# A nanobody interface on ribosomal protein L29

The starting design is a 120-residue nanobody that sits along a helix of its target, 50S ribosomal protein L29 from Bdellovibrionota. No experimental data underlie the structures or binding outcomes described here; all are computed predictions.

Target sequence: MEDAKYLSKEDKAKMEALKKELEVLKAEHKDFAKNKGGLTPEQRETWRVNSQRTNQVHIEIKDLRHKNILEAGK

Starting nanobody: EVQLAESGGGLVEPGGSLRLSCAASGRTISTYYMGWGRQAPGKQRELVATISLGGRTRYVDSVKGRFTISRDNAKNTVYLQMNSLKPEDTAVYYCNADSVYSDSIEGNSWGQGTQVTVSS

Predicted structure:
């Protein structure tokens, strides 16, 4: 099923947007990780929020893939 | 790395029922989308049912209303209840584990399979 990326036009746009957001979140995570010992409390809260959103984006990407594998082509 | 062991396959008459089990080990399934695929002779393996981390189920049309996927994270186990079986359901059935954090479909784990034969 590795090539089962048969996505509707709407789902292709959503997937692309999610993947772009994930790239930004990953870059921000790397920046926080480089300075973890020197982060202010405000910066640590921002990192926590970033991590929470990163997890949500992973879930949304996976759900969209499974939806399209099983339900696409209708 | 998650390891998957299927059981519950067998020979059944058309209209009959079987319940498949998939015992996972090595990792908890709590962060995995779980599923069942099947491969009939001479055909490619196809996913037929999936269940998300939160329990949302999805099915291909050919099994909707007849098959029910469920998960028990406490037992690290996934099930497939198959009712109203047809000869067309004859296949090797495989458990599938797809980590929510994997960006690659190649990172999917599959079990060794259990044979289901529906024949009069």
């Amino acid at each position: 099923m590795e090539d089962a990326k048969y996505l509707s036009k709407e789902d292709k746009a959503k997937m692309e947007a999610l993947k772009k957001e994930l790239e930004v979140l990953k870059a921000e995570h790397k920046d926080f990780a480089k300075n973890k010992g020197g982060l202010t409390p405000e910066q640590r809260e921002t990192w926590r929020v970033n991590s929470q959103r990163t997890n949500q984006v992973h879930i949304e990407i996976k759900d969209l893939r499974h939806k399209n594998i099983l339900e696409a082509g209708k | 790395e998650v390891q998957l062991a299927e059981s519950g396959g067998g020979l059944v008459e058309p209209g009959g029922s079987l319940r498949l089990s998939c015992a996972a080990s090595g990792r908890t399934i709590s962060t995995y989308y779980m599923g069942w695929g099947r491969q009939a002779p001479g055909k490619q393996r196809e996913l037929v049912a999936t269940i998300s981390l939160g329990g949302r189920t999805r099915y291909v049309d050919s099994v909707k209303g007849r098959f029910t996927i469920s998960r028990d994270n406490a037992k690290n186990t996934v099930y497939l209840q198959m009712n109203s079986l047809k000869p067309e359901d004859t296949a090797v059935y495989y458990c599938n584990a797809d980590s929510v954090y994997s960006d690659s479909i190649e990172g999917n784990s599959w079990g060794q399979g259990t044979q289901v034969t529906v024949s009069s």

Numbering is sequential along each chain and follows no antibody scheme. At the centre of the interface, binder Tyr33 in CDR1 lies against target Lys62, Asp63 and His66. In CDR2, Arg56 and Arg58 form salt bridges with target Asp63, while in CDR3, Asp98 and the backbone of Ser99 and Ser102 hold target Lys62. To either side, binder Val100 meets target His58 and Ile59, and framework residues Leu47 and Val60 cover target Leu70. Each step modifies the current lead, the best design up to that point.

## The polar centre and the CDR3 edge

Step 1 combines R58Y and D98T, which are predicted to worsen binding greatly. In the starting design, binder Arg58 pairs with target Asp63 and Glu71, and binder Asp98 pairs with target Lys62 and hydrogen-bonds to His66. The variant has no reliable placement. Removing complementary charges from both loops is a plausible cause, although their shares cannot be separated.

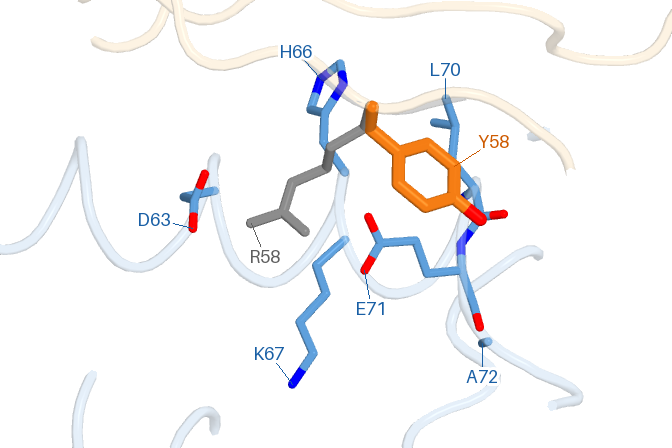
R58Y laid onto the earlier pose near target Asp63, Lys67 and Glu71, with the old side chain gray, the new one orange and target residues blue. These views use one predicted model apiece and draw its polar contacts as dashes; the description keeps to bonds found in a majority of the models.

In step 2, D103S and I105P leave computed target engagement comparable to that of the starting design, which remains the lead. The backbone hydrogen bond from binder Asp103 to target Arg65 disappears, and binder position 105 has no stable contact before or after. That bond appears dispensable.

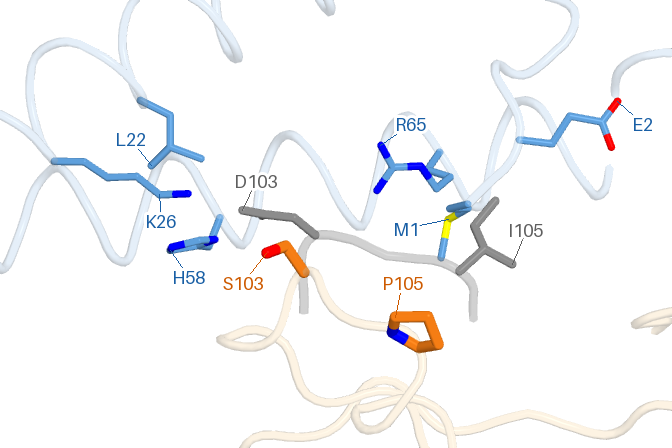
D103S and I105P, with target Leu22, Lys26, His58 and Arg65.

With Y33T alone in step 3, the binder's modelled hold loosens. Its Tyr33 rests on target Lys62, Asp63 and His66 and hydrogen-bonds to the backbone of Ile59, whereas the threonine variant cannot be placed with confidence. A short, branched side chain probably cannot cover the surface that the ring spans.

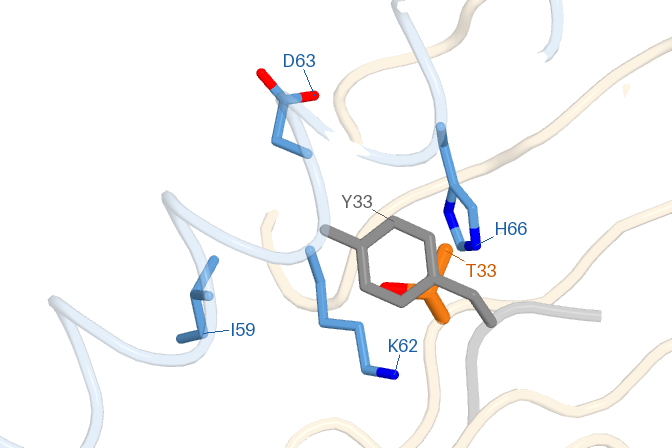
Y33T beside target Ile59, Lys62, Asp63 and His66.

Versus the current lead, the step 4 variant with Y33F and R58Y is predicted to bind better, and both replacements are kept. Binder Phe33 gives up the hydrogen bond but packs against target Ile59, Lys62, Asp63 and His66. Binder Tyr58 trades salt bridges for a hydrogen bond to target Asp63 and broad packing that includes His66, Lys67, Leu70 and Glu71. Either replacement could supply the gain. Read with step 3, the result suggests that the ring at position 33 matters more than its hydroxyl.

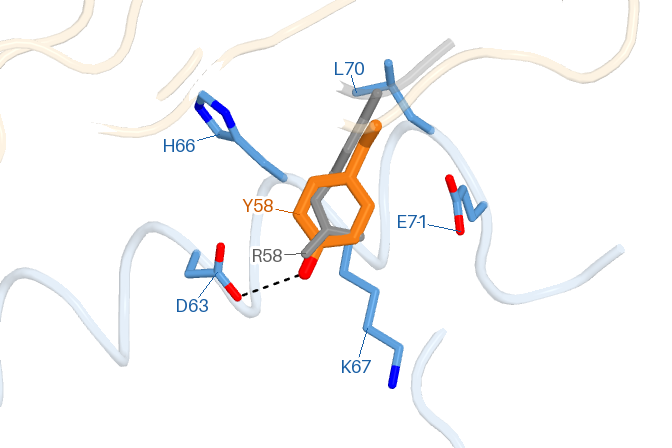
R58Y beside target Asp63, His66, Lys67, Leu70 and Glu71.

With Y58R and S99Y in place in step 5, predicted binding rises, and this variant becomes the lead. The binder's restored Arg58 forms a salt bridge with target Asp63 and lies along Lys67 and Leu70. Binder Tyr99 keeps the backbone hydrogen bond that serine makes to target Lys62, so the contacts show no particular role for its ring. Neither replacement can be credited separately.

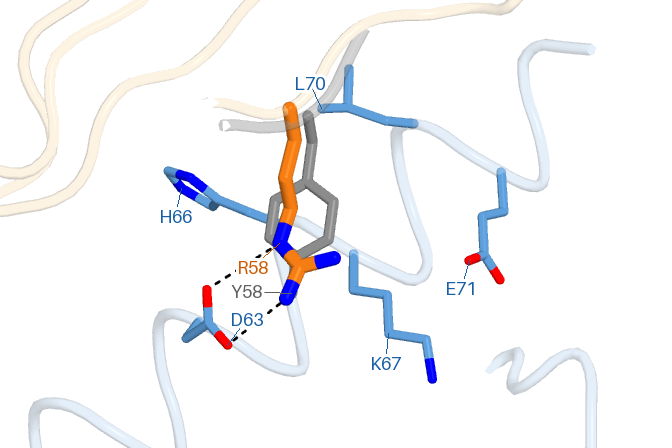
Y58R beside target Asp63, Lys67, Leu70 and Glu71.

## The helix face from Ile59 to Leu70

According to the model, T50I and D98G in step 6 lower affinity sharply. In the current lead, binder Thr50 touches target His66 and Leu70, while binder Asp98 bonds with target Lys62 and His66. The nanobody shifts, and neither new residue finds a lasting contact. Glycine removes the carboxylate and may loosen the loop, though the bulkier isoleucine could also disturb the fit.

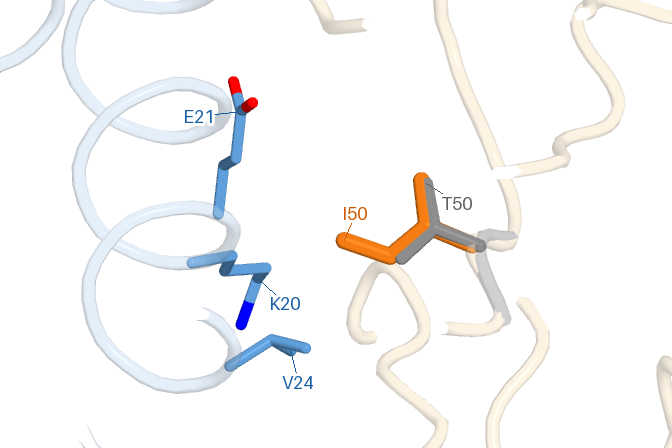
T50I, with the old binder laid onto the new pose and target Lys20, Glu21 and Val24 drawn.

Step 7 pairs R58Y with D103G, which are expected to weaken binding severely. Binder Arg58 can no longer pair with target Asp63, and no dependable pose emerges. Binder Asp103 has no stable target contact in this lead, so any harm from glycine may come through loop flexibility. Since Tyr58 is accommodated in step 4, the lost salt bridge is an incomplete explanation.

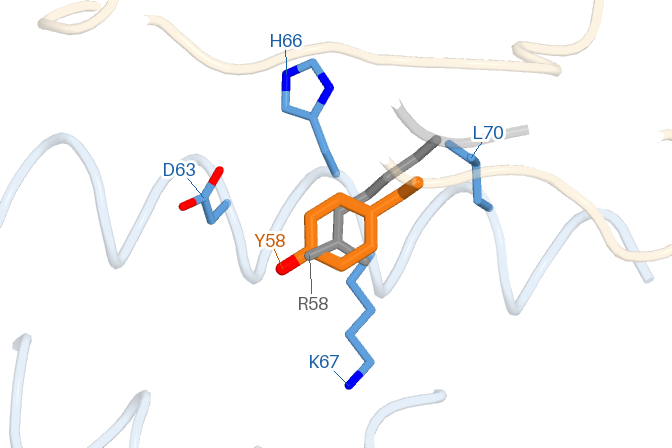
R58Y with target Asp63, His66, Lys67 and Leu70.

The effect of F33Q and Y59T in step 8 is a large reduction in computed engagement. Binder Phe33 lies across the helix from target Ile59 to His66, whereas binder Tyr59 only grazes target Leu70. The variant's position is uncertain. Exchanging the central ring for a flexible amide is the likelier cause, but Tyr59 may also support the nanobody's own structure.

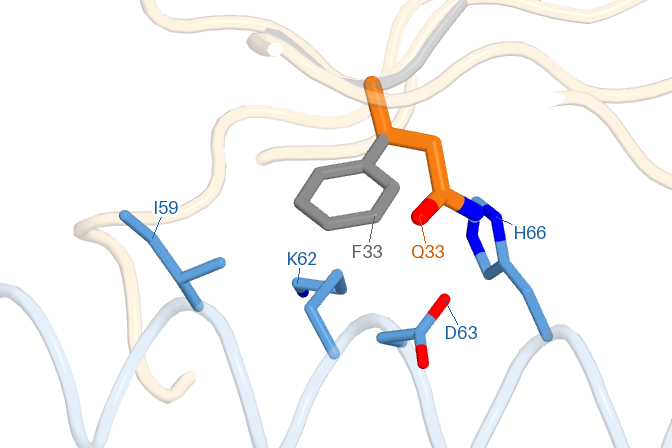
F33Q laid onto the earlier pose, with target Ile59, Lys62, Asp63 and His66.

With R58F and V100I in step 9, the predicted hold loosens greatly, and no credible arrangement is found. Phenylalanine at binder position 58 offers target Asp63 neither arginine's charge nor tyrosine's hydroxyl, which may leave that carboxylate poorly satisfied. Isoleucine also adds bulk where binder Val100 meets target His58 and Ile59.

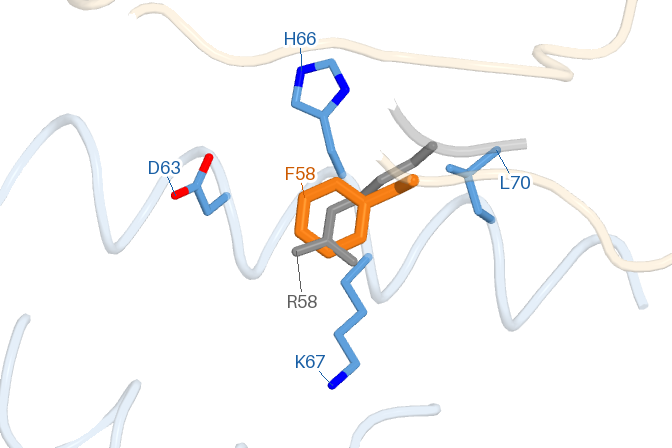
R58F beside target Asp63, His66, Lys67 and Leu70.

Versus the current lead, the step 10 variant with F33Y and I105P is computed to bind about equally well, and it is not adopted. Binder Tyr33 hydrogen-bonds to target Asp63 and the Ile59 backbone, and binder Arg58 gains a salt bridge with target Glu71. However, binder Leu53, Asp98 and Val100 lose packing on target Ile59, His66 and His58 respectively, and binder Lys64 approaches the like-charged target Lys74. These changes may cancel. Position 105 makes no lasting contact in either design.

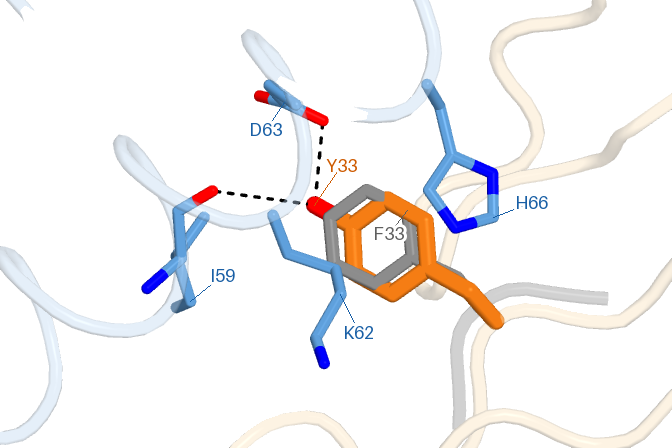
F33Y beside target Ile59, Lys62, Asp63 and His66.

With F33L and D98Y in place in step 11, predicted binding falls steeply, leaving no trustworthy pose. Leucine is hydrophobic but lacks the flat face that binder Phe33 presents to the helix. Tyrosine is much larger than binder Asp98 and cannot reproduce its salt bridge to target Lys62. Either loss could account for the result.

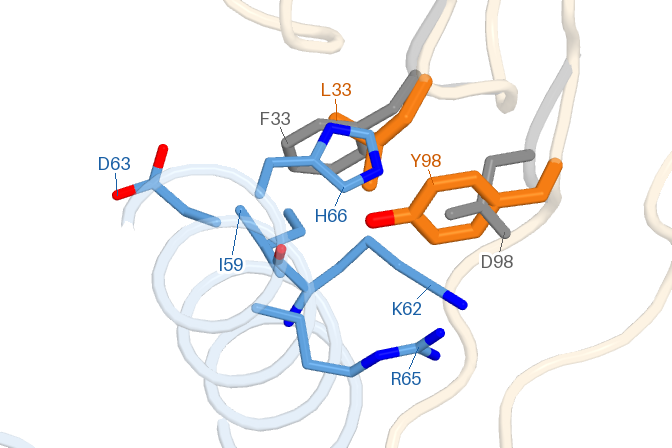
D98Y and F33L laid onto the earlier pose, with target Ile59, Lys62, Asp63, Arg65 and His66.

Per the model, T50M and I105D in step 12 probably leave affinity about where it is, and the lead is unchanged. Binder Met50 keeps threonine's contact with target His66 but not with Leu70. Binder Asp105 gains a salt bridge to target Arg65 and binder Val60 reaches target Gly73, while binder Asp98 loses its hydrogen bond to His66. An added charge pair at the edge thus need not yield a net gain.

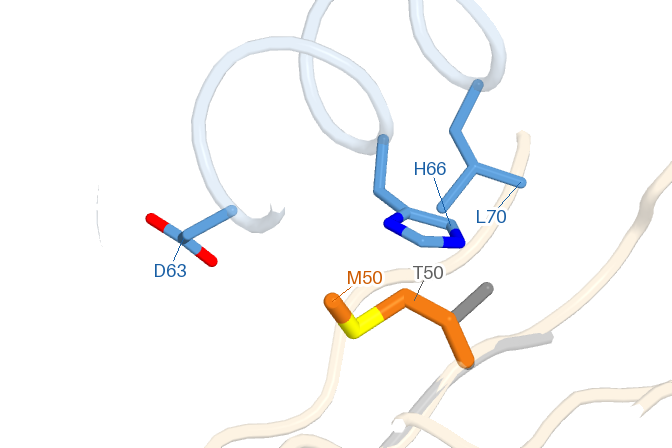
T50M beside target Asp63, His66 and Leu70.

## The loops around target Ile59

Step 13 introduces Y59L and V100D, which are predicted to worsen binding greatly. Binder Tyr59 has only a marginal contact with target Leu70, while binder Val100 rests on target His58 and Ile59. The variant cannot be positioned reliably. The cost of stripping water from a carboxylate beside Ile59 is one reasonable explanation, though the loss of Tyr59 may contribute.

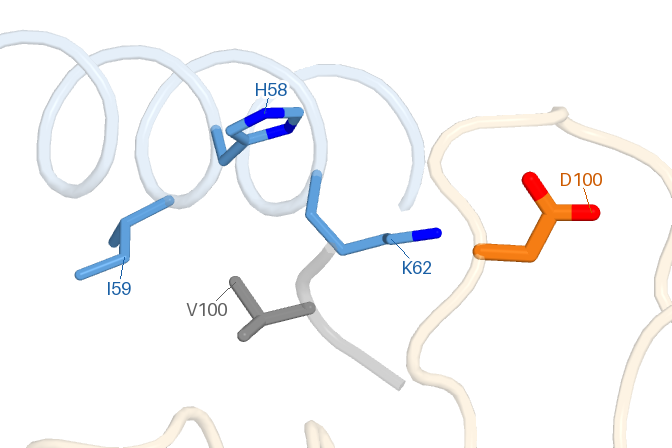
V100D laid onto the earlier pose, with target His58, Ile59 and Lys62.

In step 14, V100T alone improves computed engagement and is carried forward. Binder Thr100 keeps valine's packing on target Ile59 but not on His58, and binder Arg58 now sits near the like-charged target Lys67. These contacts do not explain the gain. Threonine preserves valine's branched shape while adding an uncharged hydroxyl, which may suit a partly exposed site.

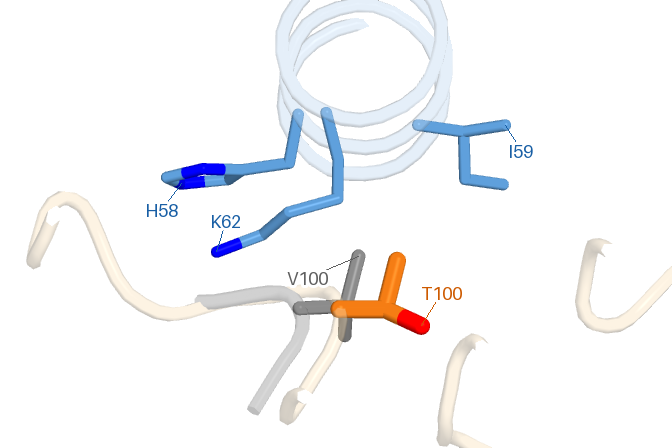
V100T beside target His58, Ile59 and Lys62.

With F33Y and I105P applied to this new lead in step 15, the modelled hold loosens. Binder Tyr33 regains its hydrogen bond to the target Ile59 backbone, and binder Asp103 pairs with target Arg65. As in step 10, binder Leu53 and Asp98 lose packing on target Ile59 and His66. Proline also removes a contact that Ile105 makes with target Asp3 in this lead. The same pair of replacements can evidently be neutral in one background and unfavorable in another.

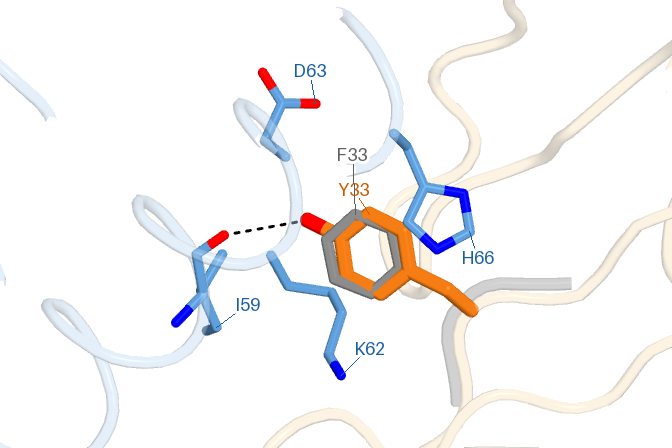
F33Y with target Ile59, Lys62, Asp63 and His66.

Versus the current lead, the step 16 variant with G54N and I105P is predicted to bind better, and both replacements are retained. Binder Asn54 brushes target Ile59, where glycine has no stable contact, and Pro105 again gives up target Asp3. The contacts offer little explanation. Both replacements restrict backbone freedom and might steady their loops, but Pro105 also appears in unchanged and weaker variants and cannot be credited alone.

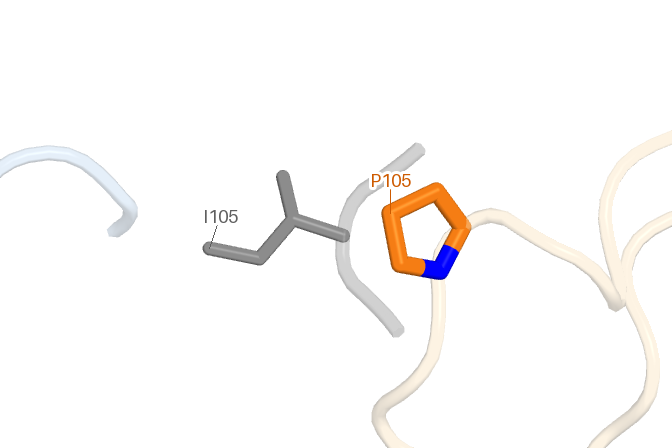
I105P, with the old binder laid onto the new pose and no target residue near enough to draw.

With L53Y and R58Y in place in step 17, computed binding falls sharply. Binder Tyr53 still touches target Ile59, as leucine does. Binder Tyr58 exchanges the salt bridge to target Asp63 for a hydrogen bond and loses Lys67, packing less broadly than in step 4. Binder Leu47 and Thr100 also lose their packing on target Leu70 and Ile59, suggesting a poorer fit at both ends of the site.

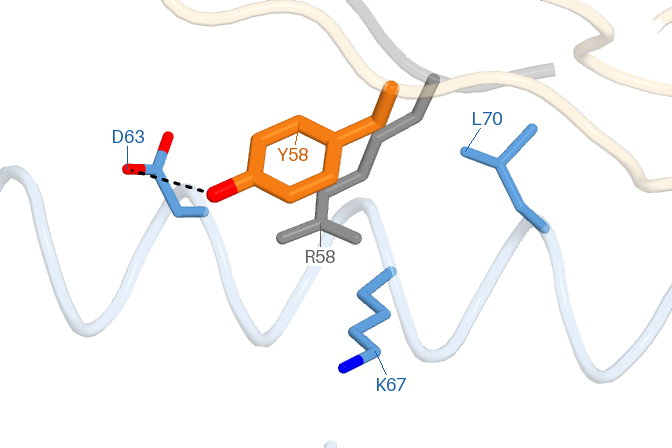
R58Y beside target Asp63, Lys67 and Leu70.

The model indicates that F33D and L53V in step 18 greatly lower affinity, and it gives no convincing pose. Aspartate removes the binder's central ring and would put negative charge near target Asp63. Valine shortens a binder side chain that reaches target Ile59. Both may contribute, with the first in keeping with step 3.

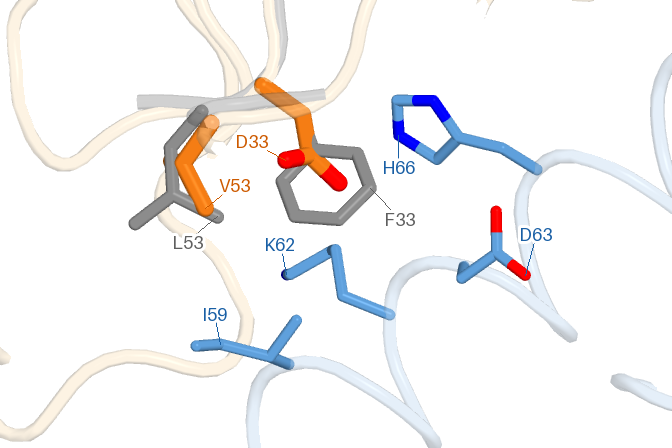
F33D and L53V laid onto the earlier pose, with target Ile59, Lys62, Asp63 and His66.

## The whole interface

The best design overall comes from step 16 and carries Y33F, G54N, S99Y, V100T and I105P. It is predicted to bind far better than the starting design, and its interface is modelled with confidence.

Final nanobody: EVQLAESGGGLVEPGGSLRLSCAASGRTISTYFMGWGRQAPGKQRELVATISLNGRTRYVDSVKGRFTISRDNAKNTVYLQMNSLKPEDTAVYYCNADYTYSDSPEGNSWGQGTQVTVSS

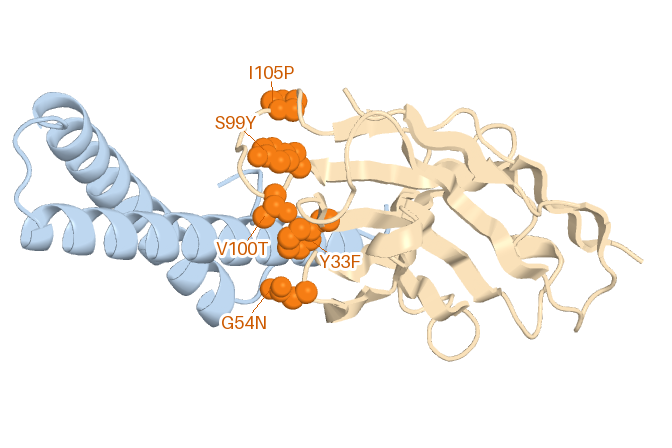
The final complex, with the target pale blue, the binder pale orange and side chains that differ from the start shown as orange spheres.

The predictions favor an aromatic ring at binder position 33, preferably phenylalanine, lying across target Ile59, Lys62, Asp63 and His66. Around it they favor complementary charges: binder Asp98 facing target Lys62 and His66, and binder Arg56 and Arg58 facing target Asp63. Tyrosine at position 58 appears in one improved design, but arginine is the more dependable choice. The backbone at binder positions 99 and 102 further secures target Lys62.

On the flanks, the favored design covers target Leu70 with hydrophobic Leu47 and Val60, sets Thr50 against target His66, and surrounds target Ile59 with Leu53, Thr100 and Tyr101. Small, neutral threonine at position 100 is the only replacement shown to help the prediction by itself. Binder positions 103 and 105 look more tolerant, although Asp103 pairs with target Lys26 in the final model.

The predictions argue against a nonaromatic residue at position 33. On the evidence of paired replacements only, they also discourage removing Asp98, placing aspartate at position 100 or glycine at position 103, and replacing binder Leu53 or Tyr59.